Target, the UPF0102 protein H8709_01705 from Eubacteriales (possibly one domain of it): MSRRDTGRLGEDVCGKVLAAAGYQIVARNYHSRYGEIDLIAQKDGVLAFVEVKARREDSIALPREFVDIKKQRKIIKTALSYLSVTGSPLQPRFDVFEVCLDPSTGKVSGTQHIENAFEAGDIDEIF

Starting binder, a nanobody: EVQLVESGGGVVQPGGSLRLSCVASRIISKMKVMAWYRQTPGNQRDWLATIYGNGNTFYADSVKGRFTVSRDNAKNTVYLQMNSLRPEDTALYYCRDSLRNYWGQGTLVTVSS

Predicted structure:
């Protein structure tokens, strides 16, 4: 299974799991000049910007803070682009959705939704 | 840490105007999503208005046309201009950095004759 196919599978699963949990999916694969966000979903006053991470069960487990600082900044800037256009009053939250794959079948063996996986924090940096 | 301090609240007659200020302890131009909320006793905080770093503004229907949010980056301040005030606008008003989820302590507005 290619990395592209794994990414699509993970995003599809994320959408279904979040919808079943009561989220409304408001955007998929949202792009800005700064980067992209895999999934944008809302529930209970929260607007979740979701990064989907897929891994195989036979791989070394990656830290839950796998989204490095550079990627976090790109996600935050892209989220700002979305917010400034749509004007959503909901509270932004940056989530990770982890999808685990069975290496023999390529099918999903587990998922984990990590709410508030990183925060915008104190972004004082100029540019 | 960012500290947000609201001011400008007070007692005003119906039909009157007030201008609330929210001063940030850090450079406000880096706070890309600033919002105003209000709260009456026994109720949740209600969103009123948001101003983004690009200047875009958005308003709740209940205040559209009467309230204006603005910012002055040189003074590290976000404003809420409130016109045509009504008794139902009586509330504790909060400033918020919505992206970082920082809240001020609030300033009280009372609209009464």
């Amino acid at each position: 299974m290619s990395r592209r196919d794994t990414g699509r599978l993970g995003e599809d699963v994320c959408g279904k799991v979040l919808a079943a949990a009561g989220y409304q999916i408001v955007a998929r694969n949202y792009h800005s000049r700064y980067g992209e966000i895999d999934l944008i979903a809302q529930k209970d006053g929260v607007l979740a910007f979701v990064e989907v991470k897929a891994r195989r069960e036979d791989s070394i487990a990656l830290p839950r803070e796998f989204v490095d600082i550079k990627k976090q900044r790109k996600i935050i800037k892209t989220a700002l682009s979305y917010l400034s256009v749509t004007g959503s009053p909901l509270q932004p939250r940056f989530d990770v959705f982890e999808v685990c794959l069975d290496p023999s079948t390529g099918k999903v063996s587990g998922t984990q939704h990590i709410e508030n996986a990183f925060e915008a924090g104190d972004i004082d940096e100029i540019f | 840490e960012v500290q947000l301090v609201e001011s400008g609240g007070g007692v005003v007659q119906p039909g009157g105007s007030l201008r609330l200020s929210c001063v940030a302890s850090r450079i406000i131009s880096k706070m890309k999503v600033m919002a105003w909320y209000r709260q009456t006793p026994g109720n949740q905080r209600d969103w009123l208005a948001t101003i983004y770093g690009n200047g875009n503004t958005f308003y709740a229907d209940s205040v559209k046309g009467r309230f204006t949010v603005s910012r002055d980056n040189a003074k590290n301040t976000v404003y809420l201009q409130m016109n045509s005030l009504r008794p139902e606008d009586t509330a504790l008003y909060y400033c918020r950095d919505s992206l970082r989820n920082y809240w001020g302590q609030g300033t009280l507005v009372t609209v009464s004759s």

The target site spans helical residues Ile76, Leu80, Leu83 to Thr86 and Ala120, strand residues Gln91, Pro92 and Phe94, and loop residues Gly87 to Leu90, Glu125 and Ile126. Numbering is sequential, not by antibody convention.

All structures here are computed, so every binding effect is a prediction, not a measurement. Each variant swaps binder residues in the baseline, the best design so far.

## Variant 1

What is the expected effect of Lys30His + Leu99Ala on binding?

Result: Expected to diminish binding greatly. The variant has no reliable pose. In the baseline, CDR1 Lys30 touches target Asp124, and CDR3 Leu99 nestles against target Leu80, Pro92, Phe94 and Ala120. Alanine probably leaves that hydrophobic patch underfilled, though either swap could be responsible.

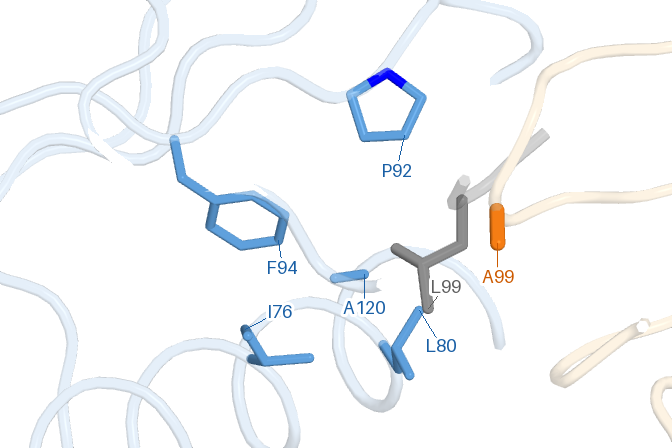
Leu99Ala (old side chain gray, new orange) near target Leu80, Pro92 and Phe94 (blue). Here and below, any dashes link polar atoms that lie close in one sampled model; the text goes by what most predictions agree on, which may be fewer bonds.

## Variant 2

Gain, loss or no change from Phe58Asn + Arg100Trp?

Result: A large predicted loss, with no dependable pose. CDR2 Phe58 lies across target Ser84, Thr86 and Gly87, and CDR3 Arg100 hydrogen-bonds to the target's Gly121 backbone. Asparagine lacks the ring's broad face, and tryptophan may fit poorly where flexible arginine sits.

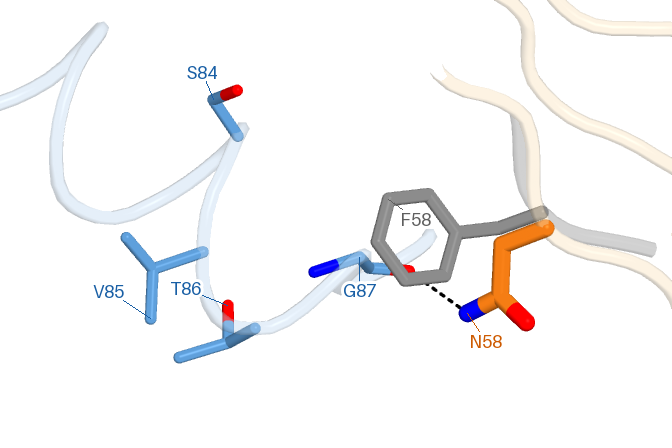
Phe58Asn beside target Ser84 to Gly87.

## Variant 3

How does Leu99Ser + Arg100Gly affect predicted binding?

Result: Greatly reduced binding. No convincing complex emerges. Serine puts a small polar group where leucine meets the hydrophobic patch, while glycine removes the neighboring side chain and may loosen CDR3.

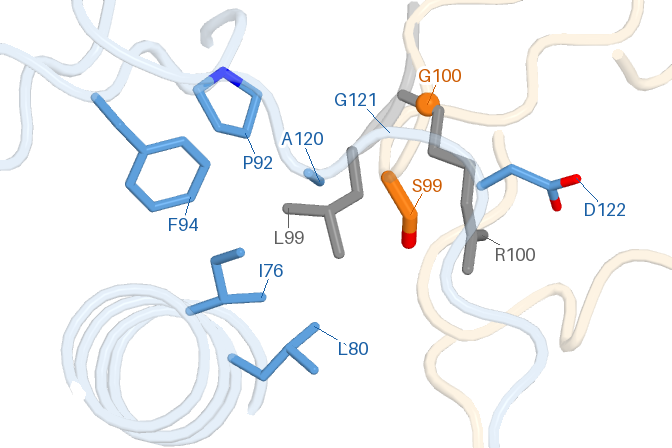
Leu99Ser + Arg100Gly, laid onto the baseline's pose, near target Leu80, Phe94 and Gly121.

## Variant 4

What should Tyr52Phe + Arg100Asp do to binding?

Result: Expected to weaken it sharply, leaving the pose uncertain. CDR2 Tyr52 rests on target Leu83 and Ser84 and hydrogen-bonds to the Leu83 backbone. Phenylalanine lacks the hydroxyl for that bond, and aspartate may be unwelcome near the target's acidic tail.

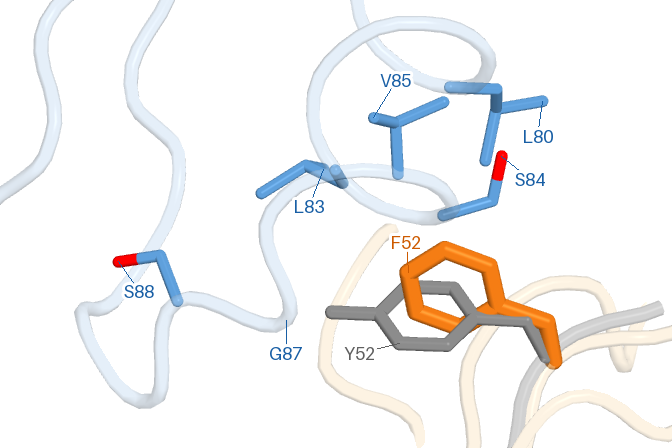
Tyr52Phe, laid onto the baseline's pose, near target Leu83 and Ser84.

## Variant 5

Is Lys32Leu + Phe58Gln a gain, a loss or neutral?

Result: A large modeled loss, without a credible pose. CDR1 Lys32 leans on target Leu80, which leucine could plausibly do too. Suspicion falls more on losing the Phe58 ring, but the swaps are not separated.

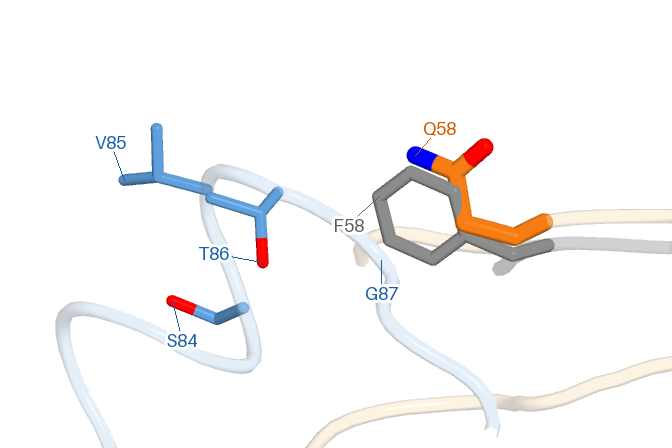
Phe58Gln beside target Ser84 to Gly87.

## Variant 6

What is the binding consequence of Asn56Thr + Leu99Asp?

Result: Much weaker predicted binding. The binder finds no settled position. CDR2 Asn56 hydrogen-bonds to the target's Ser84 backbone, which shorter threonine may not reach. Burying aspartate's charge in place of Leu99 is probably costly.

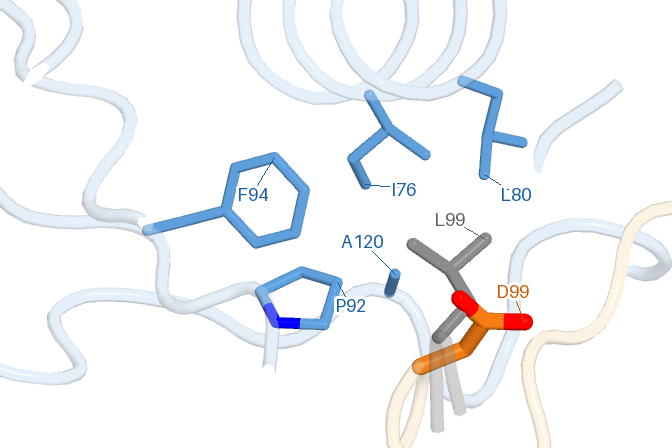
Leu99Asp facing target Ile76, Leu80 and Phe94.

## Variant 7

What effect is expected from Arg96Gln + Ser98Lys?

Result: Expected to enhance binding. In CDR3, Gln96 keeps arginine's hydrogen bond to target Gln91, with less packing. Lys98 retains serine's backbone bond to Gln91, and now also lies along target Pro89 and Pro92 and hydrogen-bonds to the Pro89 backbone. Its extra reach may explain the gain. Both swaps enter the baseline.

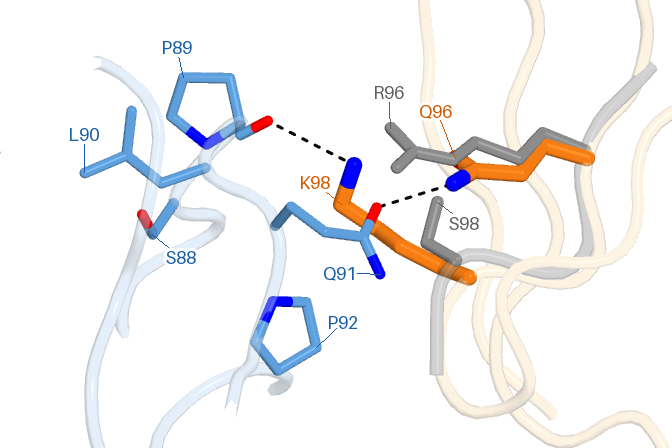
Arg96Gln + Ser98Lys along target Pro89, Gln91 and Pro92.

## Variant 8

Gain, loss or no change from Lys30Tyr + Arg100His?

Result: A predicted gain. In the current baseline, Lys30 only grazes target Asp124, and Arg100 only brushes Gly121 and Asp124. Tyr30 makes no lasting contact, but compact His100 sits against target Ala120 and hydrogen-bonds to the Gly121 backbone.

The target's tail also engages: binder Lys32 meets Ile123, and binder Gly53 and Asn54 form backbone-to-backbone bonds with Phe127. These contacts may contribute. Both swaps carry forward.

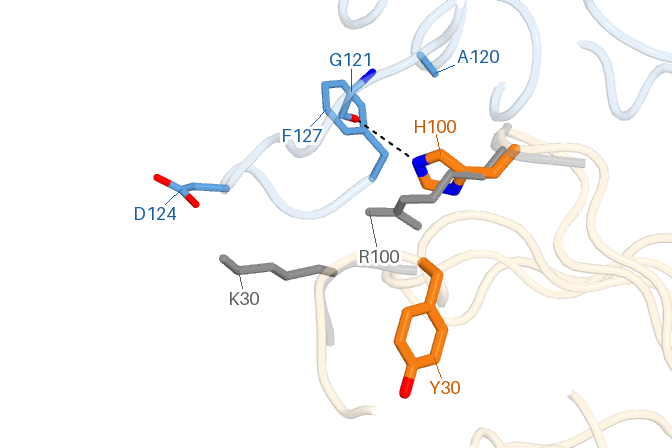
Lys30Tyr + Arg100His near target Ala120, Gly121 and Asp124.

## Variant 9

How does Phe58Tyr + Gln96Asn change modeled binding?

Result: Greatly reduced binding. Tyr58 keeps the ring's packing and adds hydrogen bonds to the backbone of target Ser84 and Val85, while Lys98 gains one to target Leu90. Shorter Asn96, however, hardly reaches target Gln91. That lost bond is the visible suspect, and extra bonds elsewhere do not guarantee improvement.

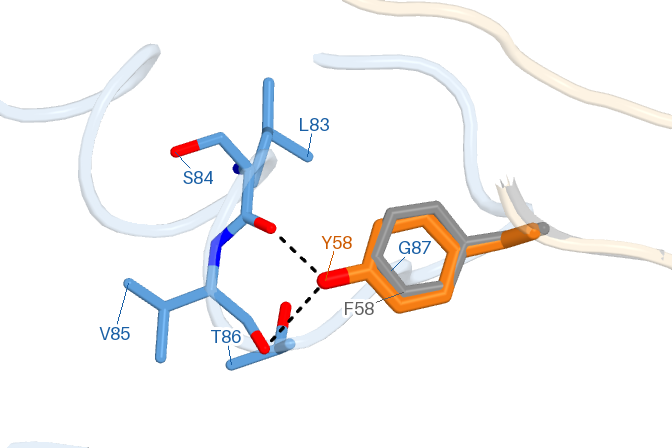
Phe58Tyr beside target Ser84, Val85 and Gly87.

## Variant 10

What is the expected effect of Gln96Lys + His100Met?

Result: Expected to diminish binding greatly. Lys96 still hydrogen-bonds to target Gln91. Met100 touches target Ala120 and Gly121 but lacks histidine's hydrogen bond. Binder Asn56 and Lys98 gain bonds to the backbone of target Ser84 and Leu90, respectively, while the contacts with target Ile123 and Phe127 disappear. Losing the tail, or placing a charge beside Lys98, may hurt.

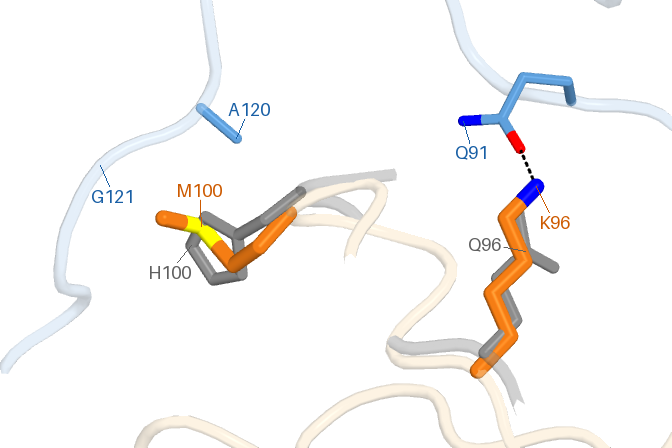
Gln96Lys + His100Met near target Gln91, Ala120 and Gly121.

## Variant 11

Does Ile28Thr + Ser29Asn bring gain, loss or no change?

Result: Essentially no predicted change. Both positions lie in CDR1, where Ile28 has no stable target contact and Ser29 only skims target Ile123. Neither replacement engages the target, so little seems at stake. The baseline stays.

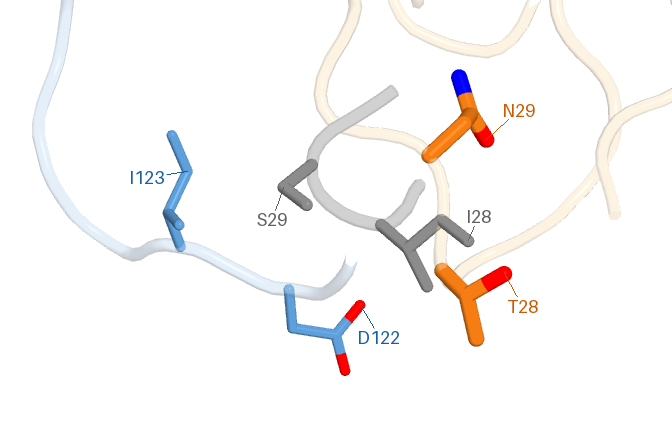
Ile28Thr + Ser29Asn near target Asp122 and Ile123.

## Variant 12

What does Gln96Asn + Leu99Val mean for binding?

Result: Much weaker predicted binding, with no trustworthy pose. Both CDR3 side chains shorten. Asparagine may again fall short of target Gln91, and valine, though hydrophobic, may not span Leu99's current partners, target Ile76, Leu80, Phe94 and Ala120.

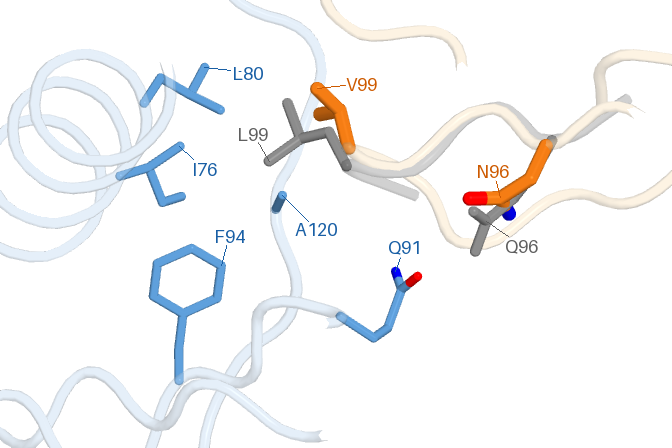
Gln96Asn + Leu99Val near target Leu80, Gln91 and Phe94.

## Variant 13

How is Gly53Ser + Phe58Leu expected to affect binding?

Result: Expected to lower it steeply. The pose is unresolved. Adding a side chain at CDR2 Gly53 could disturb its backbone bond with target Phe127, and leucine may not match Phe58's flat cover over target Ser84, Thr86 and Gly87.

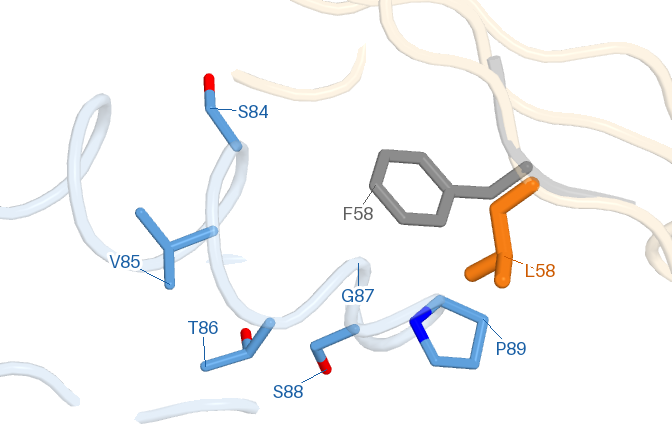
Phe58Leu beside target Ser84 to Pro89.

## Variant 14

Gain, loss or no change from Asn54Met + Lys98Gln?

Result: A large computed loss. CDR2 Met54 gives up asparagine's packing and backbone bond with target Phe127, and Gly53's bond goes too. Gln98 still bonds to target Gln91 through its backbone, but trades lysine's Pro89 bond and Pro92 packing for backbone partners Ser88 and Leu90 and packing on Pro89. Binder Tyr30 now touches target Asp124. Either the released tail or the rearranged loop contacts could explain the drop.

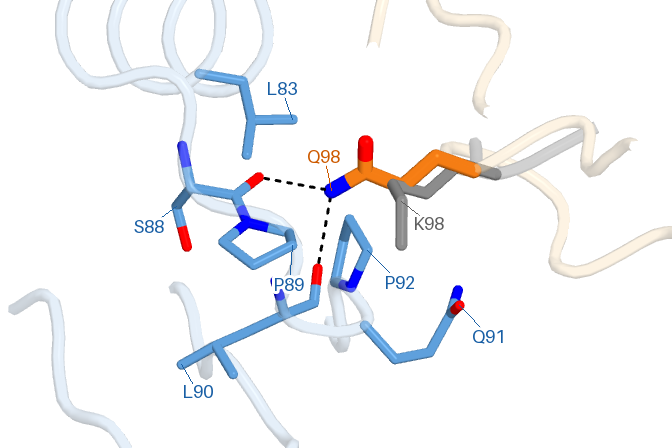
Lys98Gln along target Ser88 to Pro92.

## Variant 15

What is the binding consequence of Val33Met + His100Met?

Result: Enhanced predicted binding. CDR1 Val33 scarcely reaches target Leu80, whereas longer Met33 settles against target Leu83 and Pro92. Met100 keeps the contact with target Ala120 but drops the Gly121 bond. Binder Asn56 bonds to the target's Ser84 backbone, while Gly53 lets go of Phe127.

Since His100Met also appears in losing variant 10, Met33's hydrophobic packing is the likelier benefit, though it is not tested alone. Both swaps join the baseline.

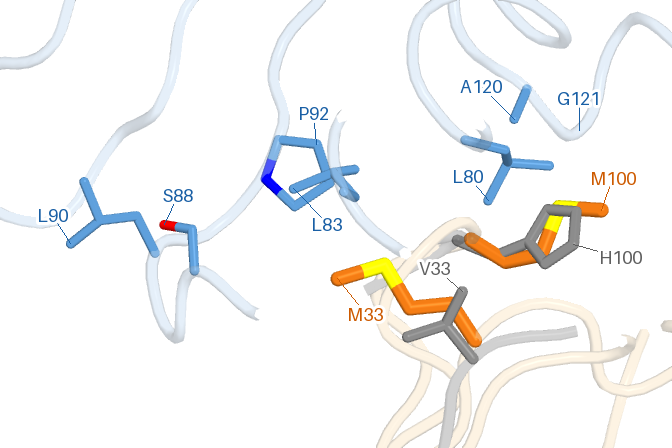
Val33Met + His100Met near target Leu83, Pro92 and Ala120.

## Variant 16

What effect should Tyr30His + Met33Val have on binding?

Result: Expected to diminish it greatly. His30 touches target Ile126, where tyrosine has no steady partner, but Val33 abandons target Leu83 and Pro92 and merely grazes Leu80. This supports a need for reach at position 33, although His30 may share the blame.

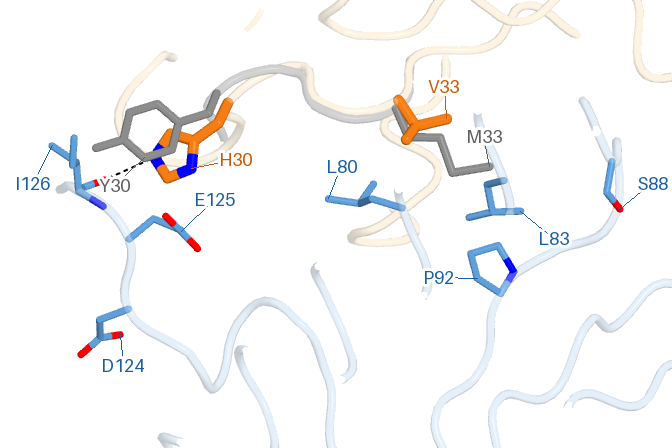
Tyr30His + Met33Val near target Leu83, Pro92 and Ile126.

## Variant 17

Is Tyr30Phe + Leu99Lys a gain, a loss or neutral?

Result: A large predicted loss, with no reliable placement. Tyr30 has no steady target contact to lose. Lysine at 99 would bring a charge to target Ile76, Leu80, Phe94 and Ala120, the more plausible problem.

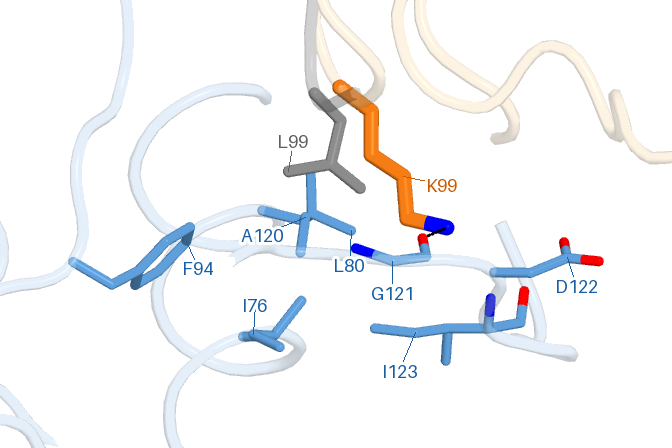
Leu99Lys facing target Ile76, Leu80 and Phe94.

## The best design

Variant 15 is the overall best, differing from the start by Lys30Tyr + Val33Met + Arg96Gln + Ser98Lys + Arg100Met. It is predicted to bind far better than the start, and its interface is modeled with confidence.

Final sequence: EVQLVESGGGVVQPGGSLRLSCVASRIISYMKMMAWYRQTPGNQRDWLATIYGNGNTFYADSVKGRFTVSRDNAKNTVYLQMNSLRPEDTALYYCQDKLMNYWGQGTLVTVSS

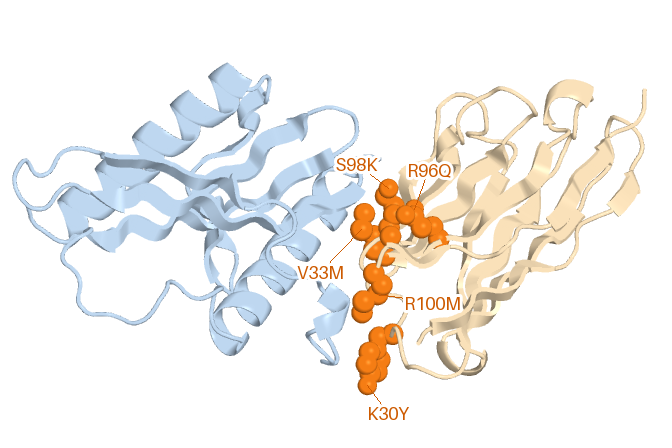
The final complex, with the target pale blue, the binder pale orange and changed side chains as orange spheres.

## What this target wants

The predictions favor hydrophobic side chains with enough reach: binder Leu99 against target Ile76, Leu80, Phe94 and Ala120, and Met33 against target Leu83 and Pro92. Binder Lys32, Met100 and framework Trp47 add packing on target Leu80, Ala120 and Pro89, respectively.

Along target Leu83 to Gly87, they favor the binder's Tyr52 and Phe58 rings, with Tyr52 and Asn56 hydrogen-bonding to the target backbone. Long polar side chains suit the next stretch, where binder Gln96 reaches target Gln91 and Lys98 reaches the Pro89 backbone. Binder positions 28 and 29 appear tolerant.

The predictions argue against small, polar or charged residues at binder position 99, losing the ring at 58, and shortening 33 or 96. Because every swap comes paired with another, these preferences remain inferences about the individual positions.